An antibody Fv against the Zymobacter DsrE-like protein

The binder covers a mixed surface on the DsrE-like protein of Zymobacter: a helix bearing leucines and glutamates, the loop that follows it, and neighboring strands and loops with further acidic side chains. Every structure described here, like every gain, loss or tie in binding, is computed rather than measured.

Target sequence: MAATSLLITLNHAPHGSAWAREGLEVALVAASLDQSVTLLLAGDGVFVALRGQEAGPLGQKGTLRMLEGLEMYDIGPIQVDKASLKARGLSSDHLIEGCVMCDARALLSRHANILVF

Starting binder: VH: EVQLVESGGALVQPGRSLRLSCAASGFTFSKSVMHWVRQAPGKGLEWVSGIKANGGPMGYADSVKGRFTISRDNAKNSLYLQVNSLRAEDTALYYCVKFPAIFSITGSKEAFQAYWGQGTLVTVSS VL: DIVMTQFPLSLPVTPGEPASISCRSSQSNPYKDISDYLDWYLQKPGQSPQLLIYLNSKRASGVPDRFSGSGSGTDFTLKISRVEAEDVGVYYCMQRLKPYTFGQGTRLEIK

A model of the two together, with the target as the first chain:
Amino acid sequence: MAATSLLITLNHAPHGSAWAREGLEVALVAASLDQSVTLLLAGDGVFVALRGQEAGPLGQKGTLRMLEGLEMYDIGPIQVDKASLKARGLSSDHLIEGCVMCDARALLSRHANILVF
Amino acid sequence: EVQLVESGGALVQPGRSLRLSCAASGFTFSKSVMHWVRQAPGKGLEWVSGIKANGGPMGYADSVKGRFTISRDNAKNSLYLQVNSLRAEDTALYYCVKFPAIFSITGSKEAFQAYWGQGTLVTVSS
Amino acid sequence: DIVMTQFPLSLPVTPGEPASISCRSSQSNPYKDISDYLDWYLQKPGQSPQLLIYLNSKRASGVPDRFSGSGSGTDFTLKISRVEAEDVGVYYCMQRLKPYTFGQGTRLEIK
């Protein structure tokens, strides 16, 4: 039987609130403790993974550093809700390398341990 | 250029121990997940163990649990495998490996490269 | 542990002809799609393995476009559209859900 995975869902953009940063911090802690973690970007959370997003002086520097940290923990490809991308006029070409398009509803329905940010 | 150079393999009797080493250069070792993979003569590839950048082990293949210990020294850019209670079936060429990154913020092609050393041979024979 | 099973184990091919290698996982993961964790490697005679395909379908840098990977669920395929002499060696699939496991290898030979 496969070990239970923690699904961390980011629904907020990296700018304008601390929600994305807080979600990434939880993901980093869980991954550092060798817990199976899946990171899902949905709604405005899809902006967390935009390619070429330079940290502004204040806002997104922290989220980019946290994504870099997650890369070191082998958490797997970032799951990105296809419907949320389409609704925002985005495609996978706009995202950093290592994102995979998914159906967020299906992913959520498969997990028992879900945190939403 | 990237190099992974393994050492420490030898011909030993069953029940003995060895320490395998891997010297890394040409990439940021301290930020990389590192692995050992072995290949018995004439056989396929078998993952042995991995270790996170911070030094926490990622687990071990069932065939080596309790006998092998992976470690690293980021200051020396070195990866280690302590192989204890060796058995005939541990005879293999042991590779030091970096697997491709799963994702990359920069999109660098180098992040998605895999690096393998030449291997160090452990022979366990009476 | 997820067992990766390759077919065929031996694959003689005429140069210029296509080749196809299958890899099947013994189980799926309810939370993570194995295709997001699947690599293909080639070990040429006398050499260390080299990466061909990562994340099921992405070609590693420097790998010719005659190599392609695909698959979903538990079934994955590496295709070579036109086999060349330098393609000889043993091909391995590998999945990266811990513990990592390799297929047993497919030996591609020129006949």
């Amino acid at each position: 039987m496969a070990a239970t995975s923690l699904l961390i869902t980011l629904n907020h953009a990296p700018h304008g609130s601390a929600w994305a940063r807080e979600g990434l911090e939880v993901a980093l802690v869980a991954a550092s403790l060798d817990q199976s973690v899946t990171l899902l970007l949905a709604g405005d959370g899809v902006f967390v993974a935009l390619r070429g997003q330079e940290a502004g002086p204040l806002g997104q520097k922290g989220t980019l550093r946290m994504l870099e940290g997650l890369e070191m923990y082998d958490i797997g490809p970032i799951q990105v809700d296809k419907a949320s991308l389409k609704a925002r006029g985005l495609s996978s070409d706009h995202l950093i390398e290592g994102c995979v398009m998914c159906d967020a509803r299906a992913l959520l329905s498969r997990h028992a341990n879900i945190l939403v940010f | 250029e990237v190099q992974l150079v393994e050492s420490g393999g030898a011909l030993v009797q069953p029940g003995r121990s060895l320490r395998l080493s891997c010297a890394a250069s040409g990439f940021t070792f301290s930020k990389s997940v590192m692995h050992w993979v072995r290949q018995a003569p004439g056989k396929g590839l078998e993952w042995v163990s991995g270790i996170k950048a911070n030094g926490g082990p990622m687990g071990y293949a069932d065939s080596v649990k309790g006998r092998f210990t992976i470690s690293r020294d980021n200051a020396k850019n070195s990866l280690y495998l302590q192989v204890n209670s060796l058995r005939a079936e541990d005879t293999a060429l042991y590779y030091c490996v970096k697997f491709p990154a799963i994702f990359s913020i920069t999109g660098s092609k180098e992040a998605f490269q895999a690096y393998w050393g030449q291997g160090t041979l452990v022979t366990v024979s009476s | 542990d997820i067992v990766m099973t390759q077919f065929p184990l031996s694959l003689p091919v005429t140069p210029g002809e296509p080749a196809s290698i299958s890899c099947r996982s013994s189980q799926s993961n309810p939370y993570k799609d194995i295709s997001d964790y699947l690599d293909w490697y080639l070990q040429k005679p006398g050499q260390s393995p080299q990466l061909l395909i990562y994340l099921n379908s992405k070609r590693a840098s420097g790998v010719p476009d005659r190599f392609s990977g695909s698959g979903s669920g538990t079934d994955f395929t590496l295709k070579i559209s036109r086999v060349e002499a330098e393609d000889v060696g043993v091909y391995y699939c590998m999945q990266r859900l811990k513990p990592y496991t390799f297929g047993q290898g497919t030996r591609l030979e020129i006949k």

Binder residues carry HC (heavy chain) or LC (light chain), and unprefixed residues belong to the target. Numbering runs sequentially along each chain. Each step is compared with the current lead, initially the starting binder.

Step 1. Were the binder to take on HC S104F + LC K32L + LC Y37T, the predicted result would be a large loss of binding. Beforehand, HC S104 pairs backbone to backbone with E97, LC K32 hydrogen-bonds to the V37 backbone, and LC Y37 rests on G76 and P77. The variant cannot be placed reliably, so its contacts offer no explanation, and it is dropped.

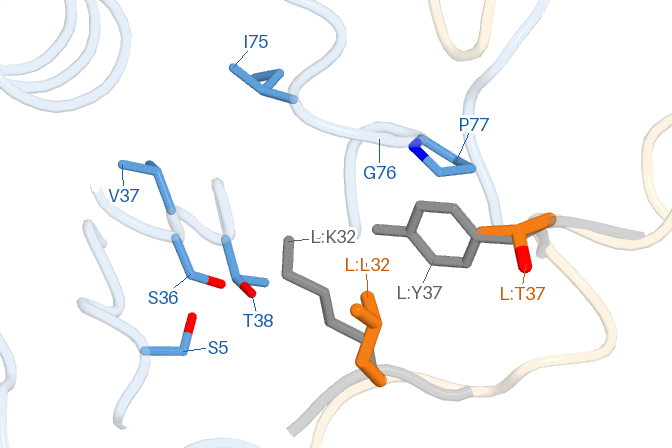
LC K32L + LC Y37T laid onto the earlier pose near V37, G76 and P77, with old side chains gray, new ones orange and target residues blue. Only one of the repeated predictions is pictured each time, with dashes for its possible hydrogen bonds; the discussion ignores those that don't recur across predictions.

Step 2. When it comes to HC K52Y + HC I105V + LC Y37Q, predicted binding gets better, and the variant becomes the current lead. HC Y52 replaces a salt bridge to D34 with a hydrogen bond and stays against Y73. The smaller HC V105 still covers L64, L67 and E68, while LC Q37 keeps P77 but releases G76. Valine may fit the helix more easily, though no substitution is tested alone.

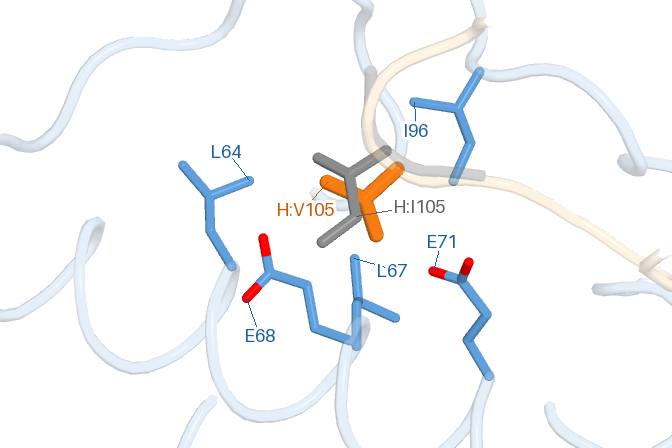
HC I105V beside L64, L67 and E68.

Step 3. HC F103Y + LC R96N within the binding loops strongly disfavors modelled binding, so the lead stands. HC F103 sits among L70, E71, I75, I78 and G98, and LC R96 forms a salt bridge with D74. No dependable pose emerges for the variant. Burying a hydroxyl in that largely nonpolar pocket could be costly, as could losing the charge pair.

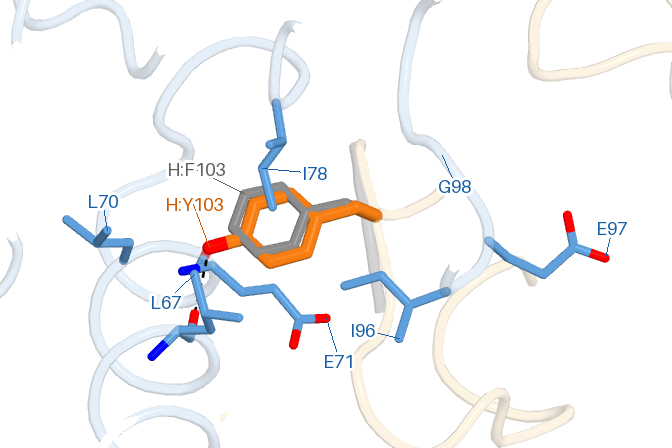
HC F103Y among L70, E71, I78 and G98.

Step 4. Here HC V105I + LC K32E lowers predicted binding and is not kept. HC I105 retains the helix contacts and adds a backbone hydrogen bond to E71. LC E32 loses lysine's bond to the V37 backbone, plausibly because glutamate cannot donate to a carbonyl, and only grazes that area. The bond from LC Y100 to D74 also disappears.

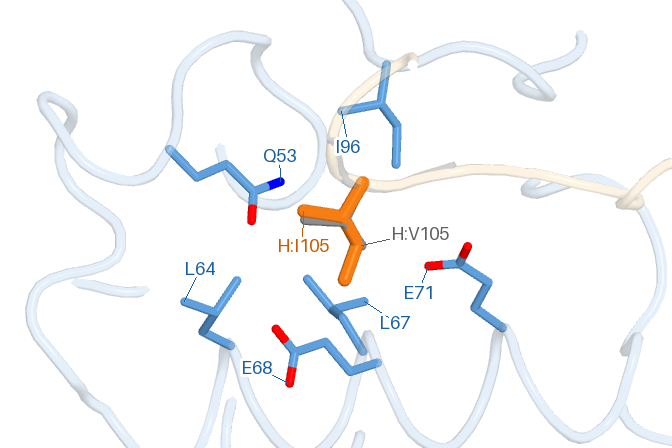
HC V105I beside L64, L67, E68 and E71.

Step 5. Per the model, HC S104K + LC Y100H probably impairs recognition of the target, leaving the lead unchanged. HC K104 loses the backbone pairing with E97 and finds no stable partner, while LC H100 lies against S32 instead of bonding to D74. The binder shifts, and LC contacts with S5, V37 and P77 fall away.

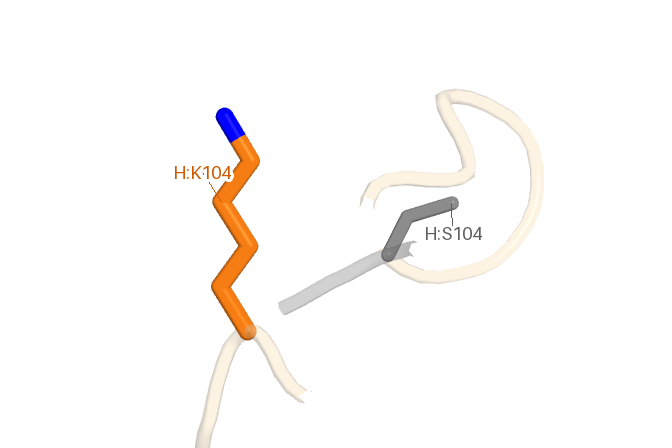
HC S104K, with the earlier binder laid onto the variant's pose and no target residue near enough to draw.

Step 6. For HC I102H + LC I34L, the computed verdict is an improved binder, which becomes the current lead. HC H102 extends isoleucine's coverage of G76 and P77 to D74 and I75, and HC F103 picks up L67. LC position 34 has no lasting contact before or after. Histidine, a compact polar ring beside an acidic loop, is thus the likelier contributor, though its effect is not isolated.

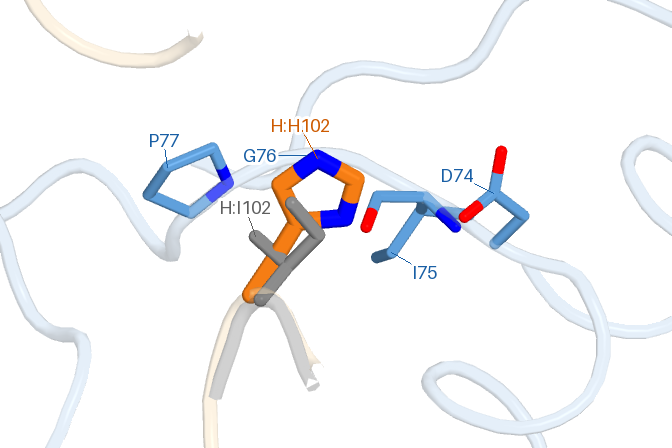
HC I102H along D74, I75, G76 and P77.

Step 7. Were the binder to adopt LC Q37Y + LC N56L, the expected result would be better binding, and both are carried forward. The restored tyrosine lies against G76 and P77, which glutamine by now only brushes; a flat ring generally suits a glycine-proline surface. LC position 56 stays out of steady contact, but LC L55 gains V100 and the HC F103 backbone bonds to E71.

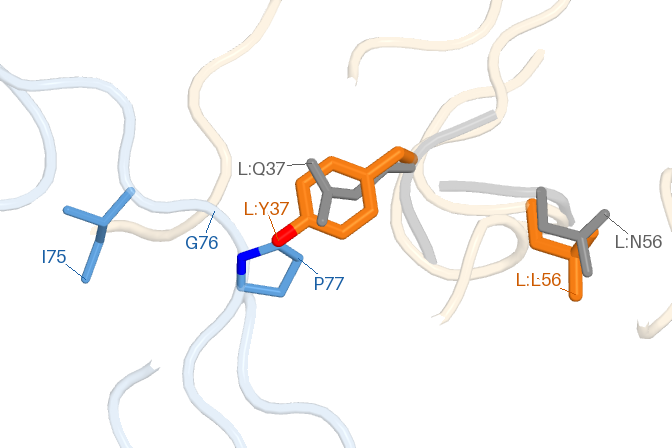
LC Q37Y + LC N56L with I75, G76 and P77.

Step 8. With HC H102Y + HC V105I, predicted binding gets much worse, and the lead stays. HC Y102 still lies along the loop but lacks histidine's hydrogen bonds to E71 and D74, and HC I105 no longer reaches L64. The pose shifts, with some new packing elsewhere but no bond from HC F103 to E71. The added bulk may crowd this part of the interface.

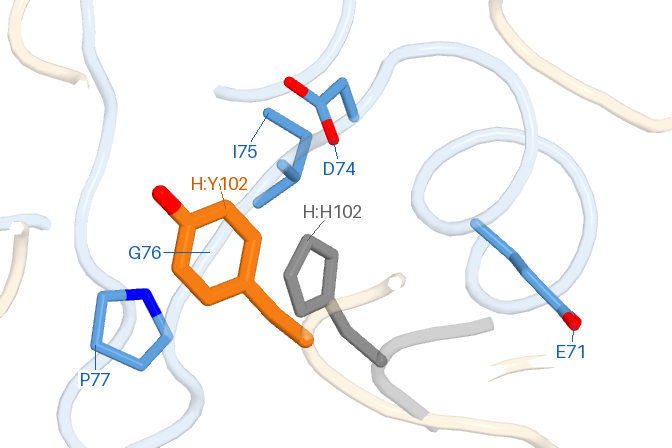
HC H102Y near E71, D74, G76 and P77.

Step 9. HC H102N + HC S104H within the third HC binding loop strongly disfavors computed binding and is discarded. The bonds from these positions to E71, D74 and E97 vanish. HC N102 instead bonds to Y73, and HC H104 meets R65, E68 and G69. These contacts belong to a different pose, suggesting that the original anchoring is lost.

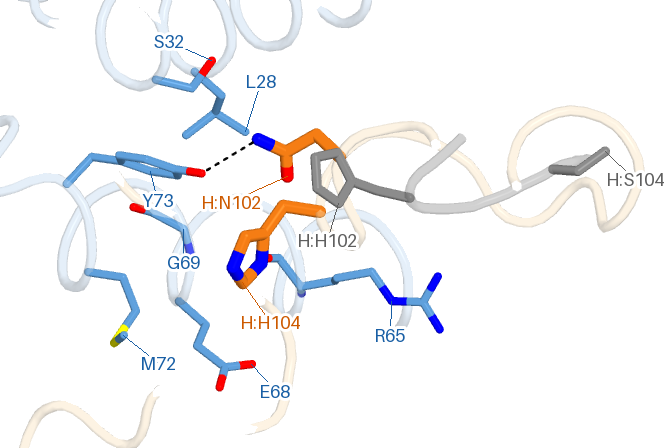
HC H102N + HC S104H near R65, E68, G69 and Y73, with the earlier binder laid onto the variant's pose.

Step 10. Here HC A101S + LC D36S lowers modelled binding, so neither is retained. Alanine's contact with E71 fades with HC S101. LC S36, perhaps too short, loses aspartate's hydrogen bond to Q79 and scarcely reaches V100. The HC H102 backbone also lets go of E71.

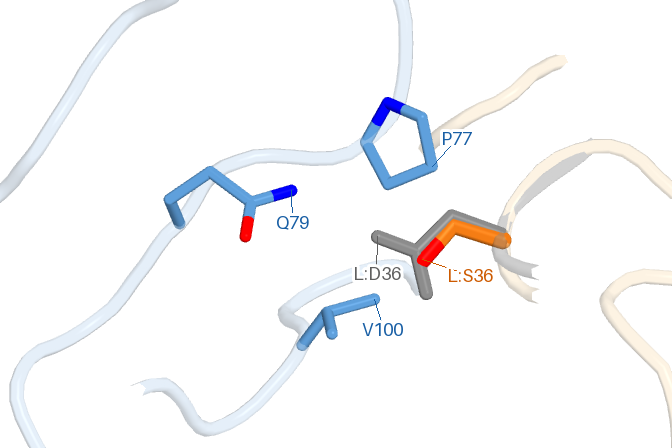
LC D36S beside P77, Q79 and V100.

Step 11. Per the model, HC N54D + LC Y31E + LC K32I probably leaves recognition about intact, and the lead is kept. HC D54 turns a glancing contact with Y73 into a hydrogen bond. LC E31 keeps T4 and H111 and bonds to the backbones of S5 and A112. LC I32 touches S5 but gives up the bonds to V37 and I75, and HC backbone bonds to E71 lapse. Gains and losses may cancel.

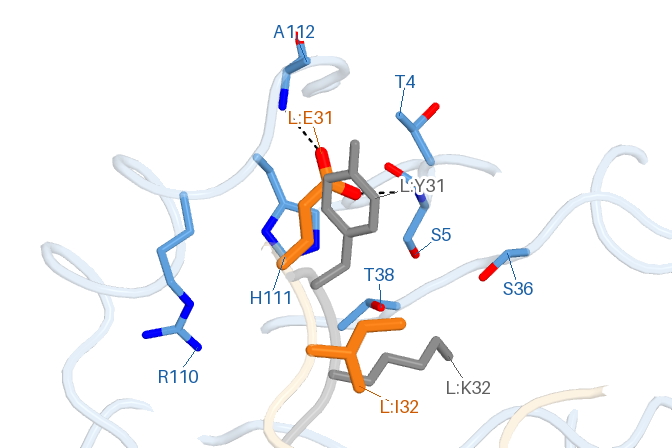
LC Y31E + LC K32I near T4, S5, H111 and A112.

Step 12. For HC F103H + LC Y100F, the predicted verdict is a roughly equivalent binder, which does not replace the lead. HC H103 trades packing against L67, L70 and I75 for hydrogen bonds to E71 and the I78 backbone. LC F100 lacks the hydroxyl that bonds to D74, but LC R96 forms a salt bridge there, possibly compensating.

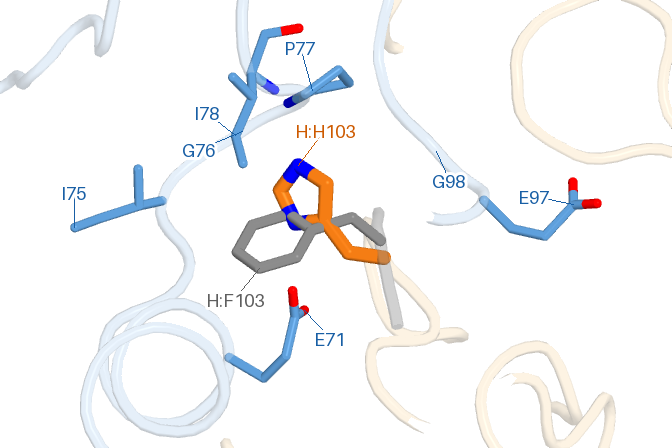
HC F103H among E71, P77, I78 and G98.

Step 13. Were the binder to take on HC S104R + LC P30Y + LC D36I, predicted binding would fall sharply, so the lead stands. HC R104 preserves the backbone pairing with E97. LC Y30, however, loses proline's backbone bond to R110, and nonpolar LC I36 cannot bond to Q79. This points tentatively to the LC substitutions, although HC contacts with E71 are lost too.

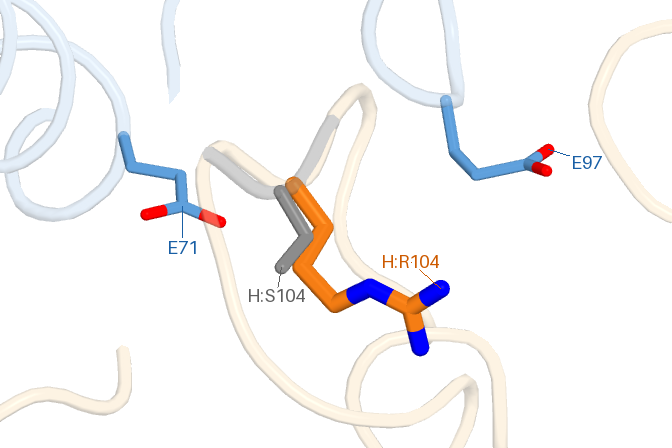
HC S104R near E71 and E97.

Step 14. When it comes to HC Y52R + LC R96I, modelled binding gets much worse, and the pair is dropped. HC R52 turns the hydrogen bond with D34 into a salt bridge and stays on Y73, while LC position 96 has no steady contact either way. Other LC residues lose T4 and V37 and rearrange around D74 and Q79. These contacts do not readily explain so large a loss.

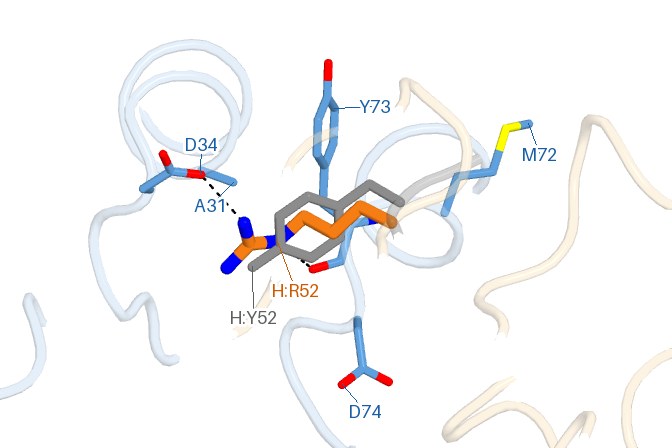
HC Y52R beside D34, Y73 and D74.

Step 15. HC V33L + HC F103R within the binding region strongly disfavors predicted binding and is not kept. HC R103 gives up all of phenylalanine's pocket contacts, plausibly because a long, charged side chain is hard to bury. The binder shifts, and HC L33 meets V29 where valine meets M72.

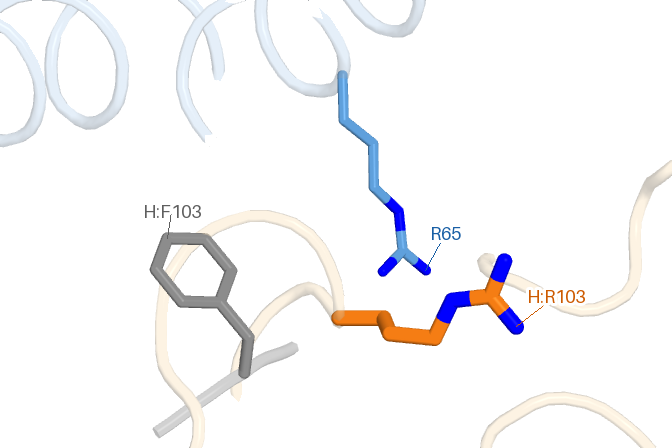
HC F103R near R65, with the earlier binder laid onto the variant's pose.

The best design is the lead from step 7, predicted to bind far better than the start. It carries HC K52Y + HC I102H + HC I105V + LC I34L + LC N56L, with the original LC Y37 restored.

Final binder: VH: EVQLVESGGALVQPGRSLRLSCAASGFTFSKSVMHWVRQAPGKGLEWVSGIYANGGPMGYADSVKGRFTISRDNAKNSLYLQVNSLRAEDTALYYCVKFPAHFSVTGSKEAFQAYWGQGTLVTVSS VL: DIVMTQFPLSLPVTPGEPASISCRSSQSNPYKDLSDYLDWYLQKPGQSPQLLIYLLSKRASGVPDRFSGSGSGTDFTLKISRVEAEDVGVYYCMQRLKPYTFGQGTRLEIK

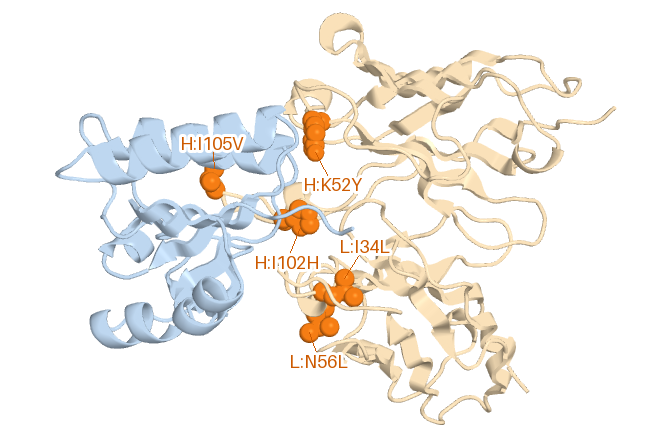
The whole final complex, with the target pale blue, the binder pale orange and side chains that differ from the start as orange spheres.

The predictions favor an interface centered on the third HC loop: histidine at HC 102 beside D74, phenylalanine at HC 103 in the pocket around L70, I75 and I78, serine at HC 104 pairing its backbone with E97, and compact valine at HC 105 on the helix. Histidine also appears tolerable at HC 103. Around this core, they favor tyrosine at HC 52 for D34 and Y73, an aromatic ring at LC 37 over G76 and P77, and a hydrogen-bond acceptor at LC 36 that reaches Q79. LC positions 31, 32 and 100 seem more adaptable when other polar contacts compensate.

Since substitutions always come in groups, the cautions are inferences. The predictions argue against tyrosine or arginine at HC 103, bulky residues at HC 104, tyrosine or asparagine at HC 102, and serine or isoleucine at LC 36. Despite the acidic surface, every variant that introduces lysine or arginine is predicted to bind worse, so close fit and well-placed hydrogen bonds look more useful than added positive charge.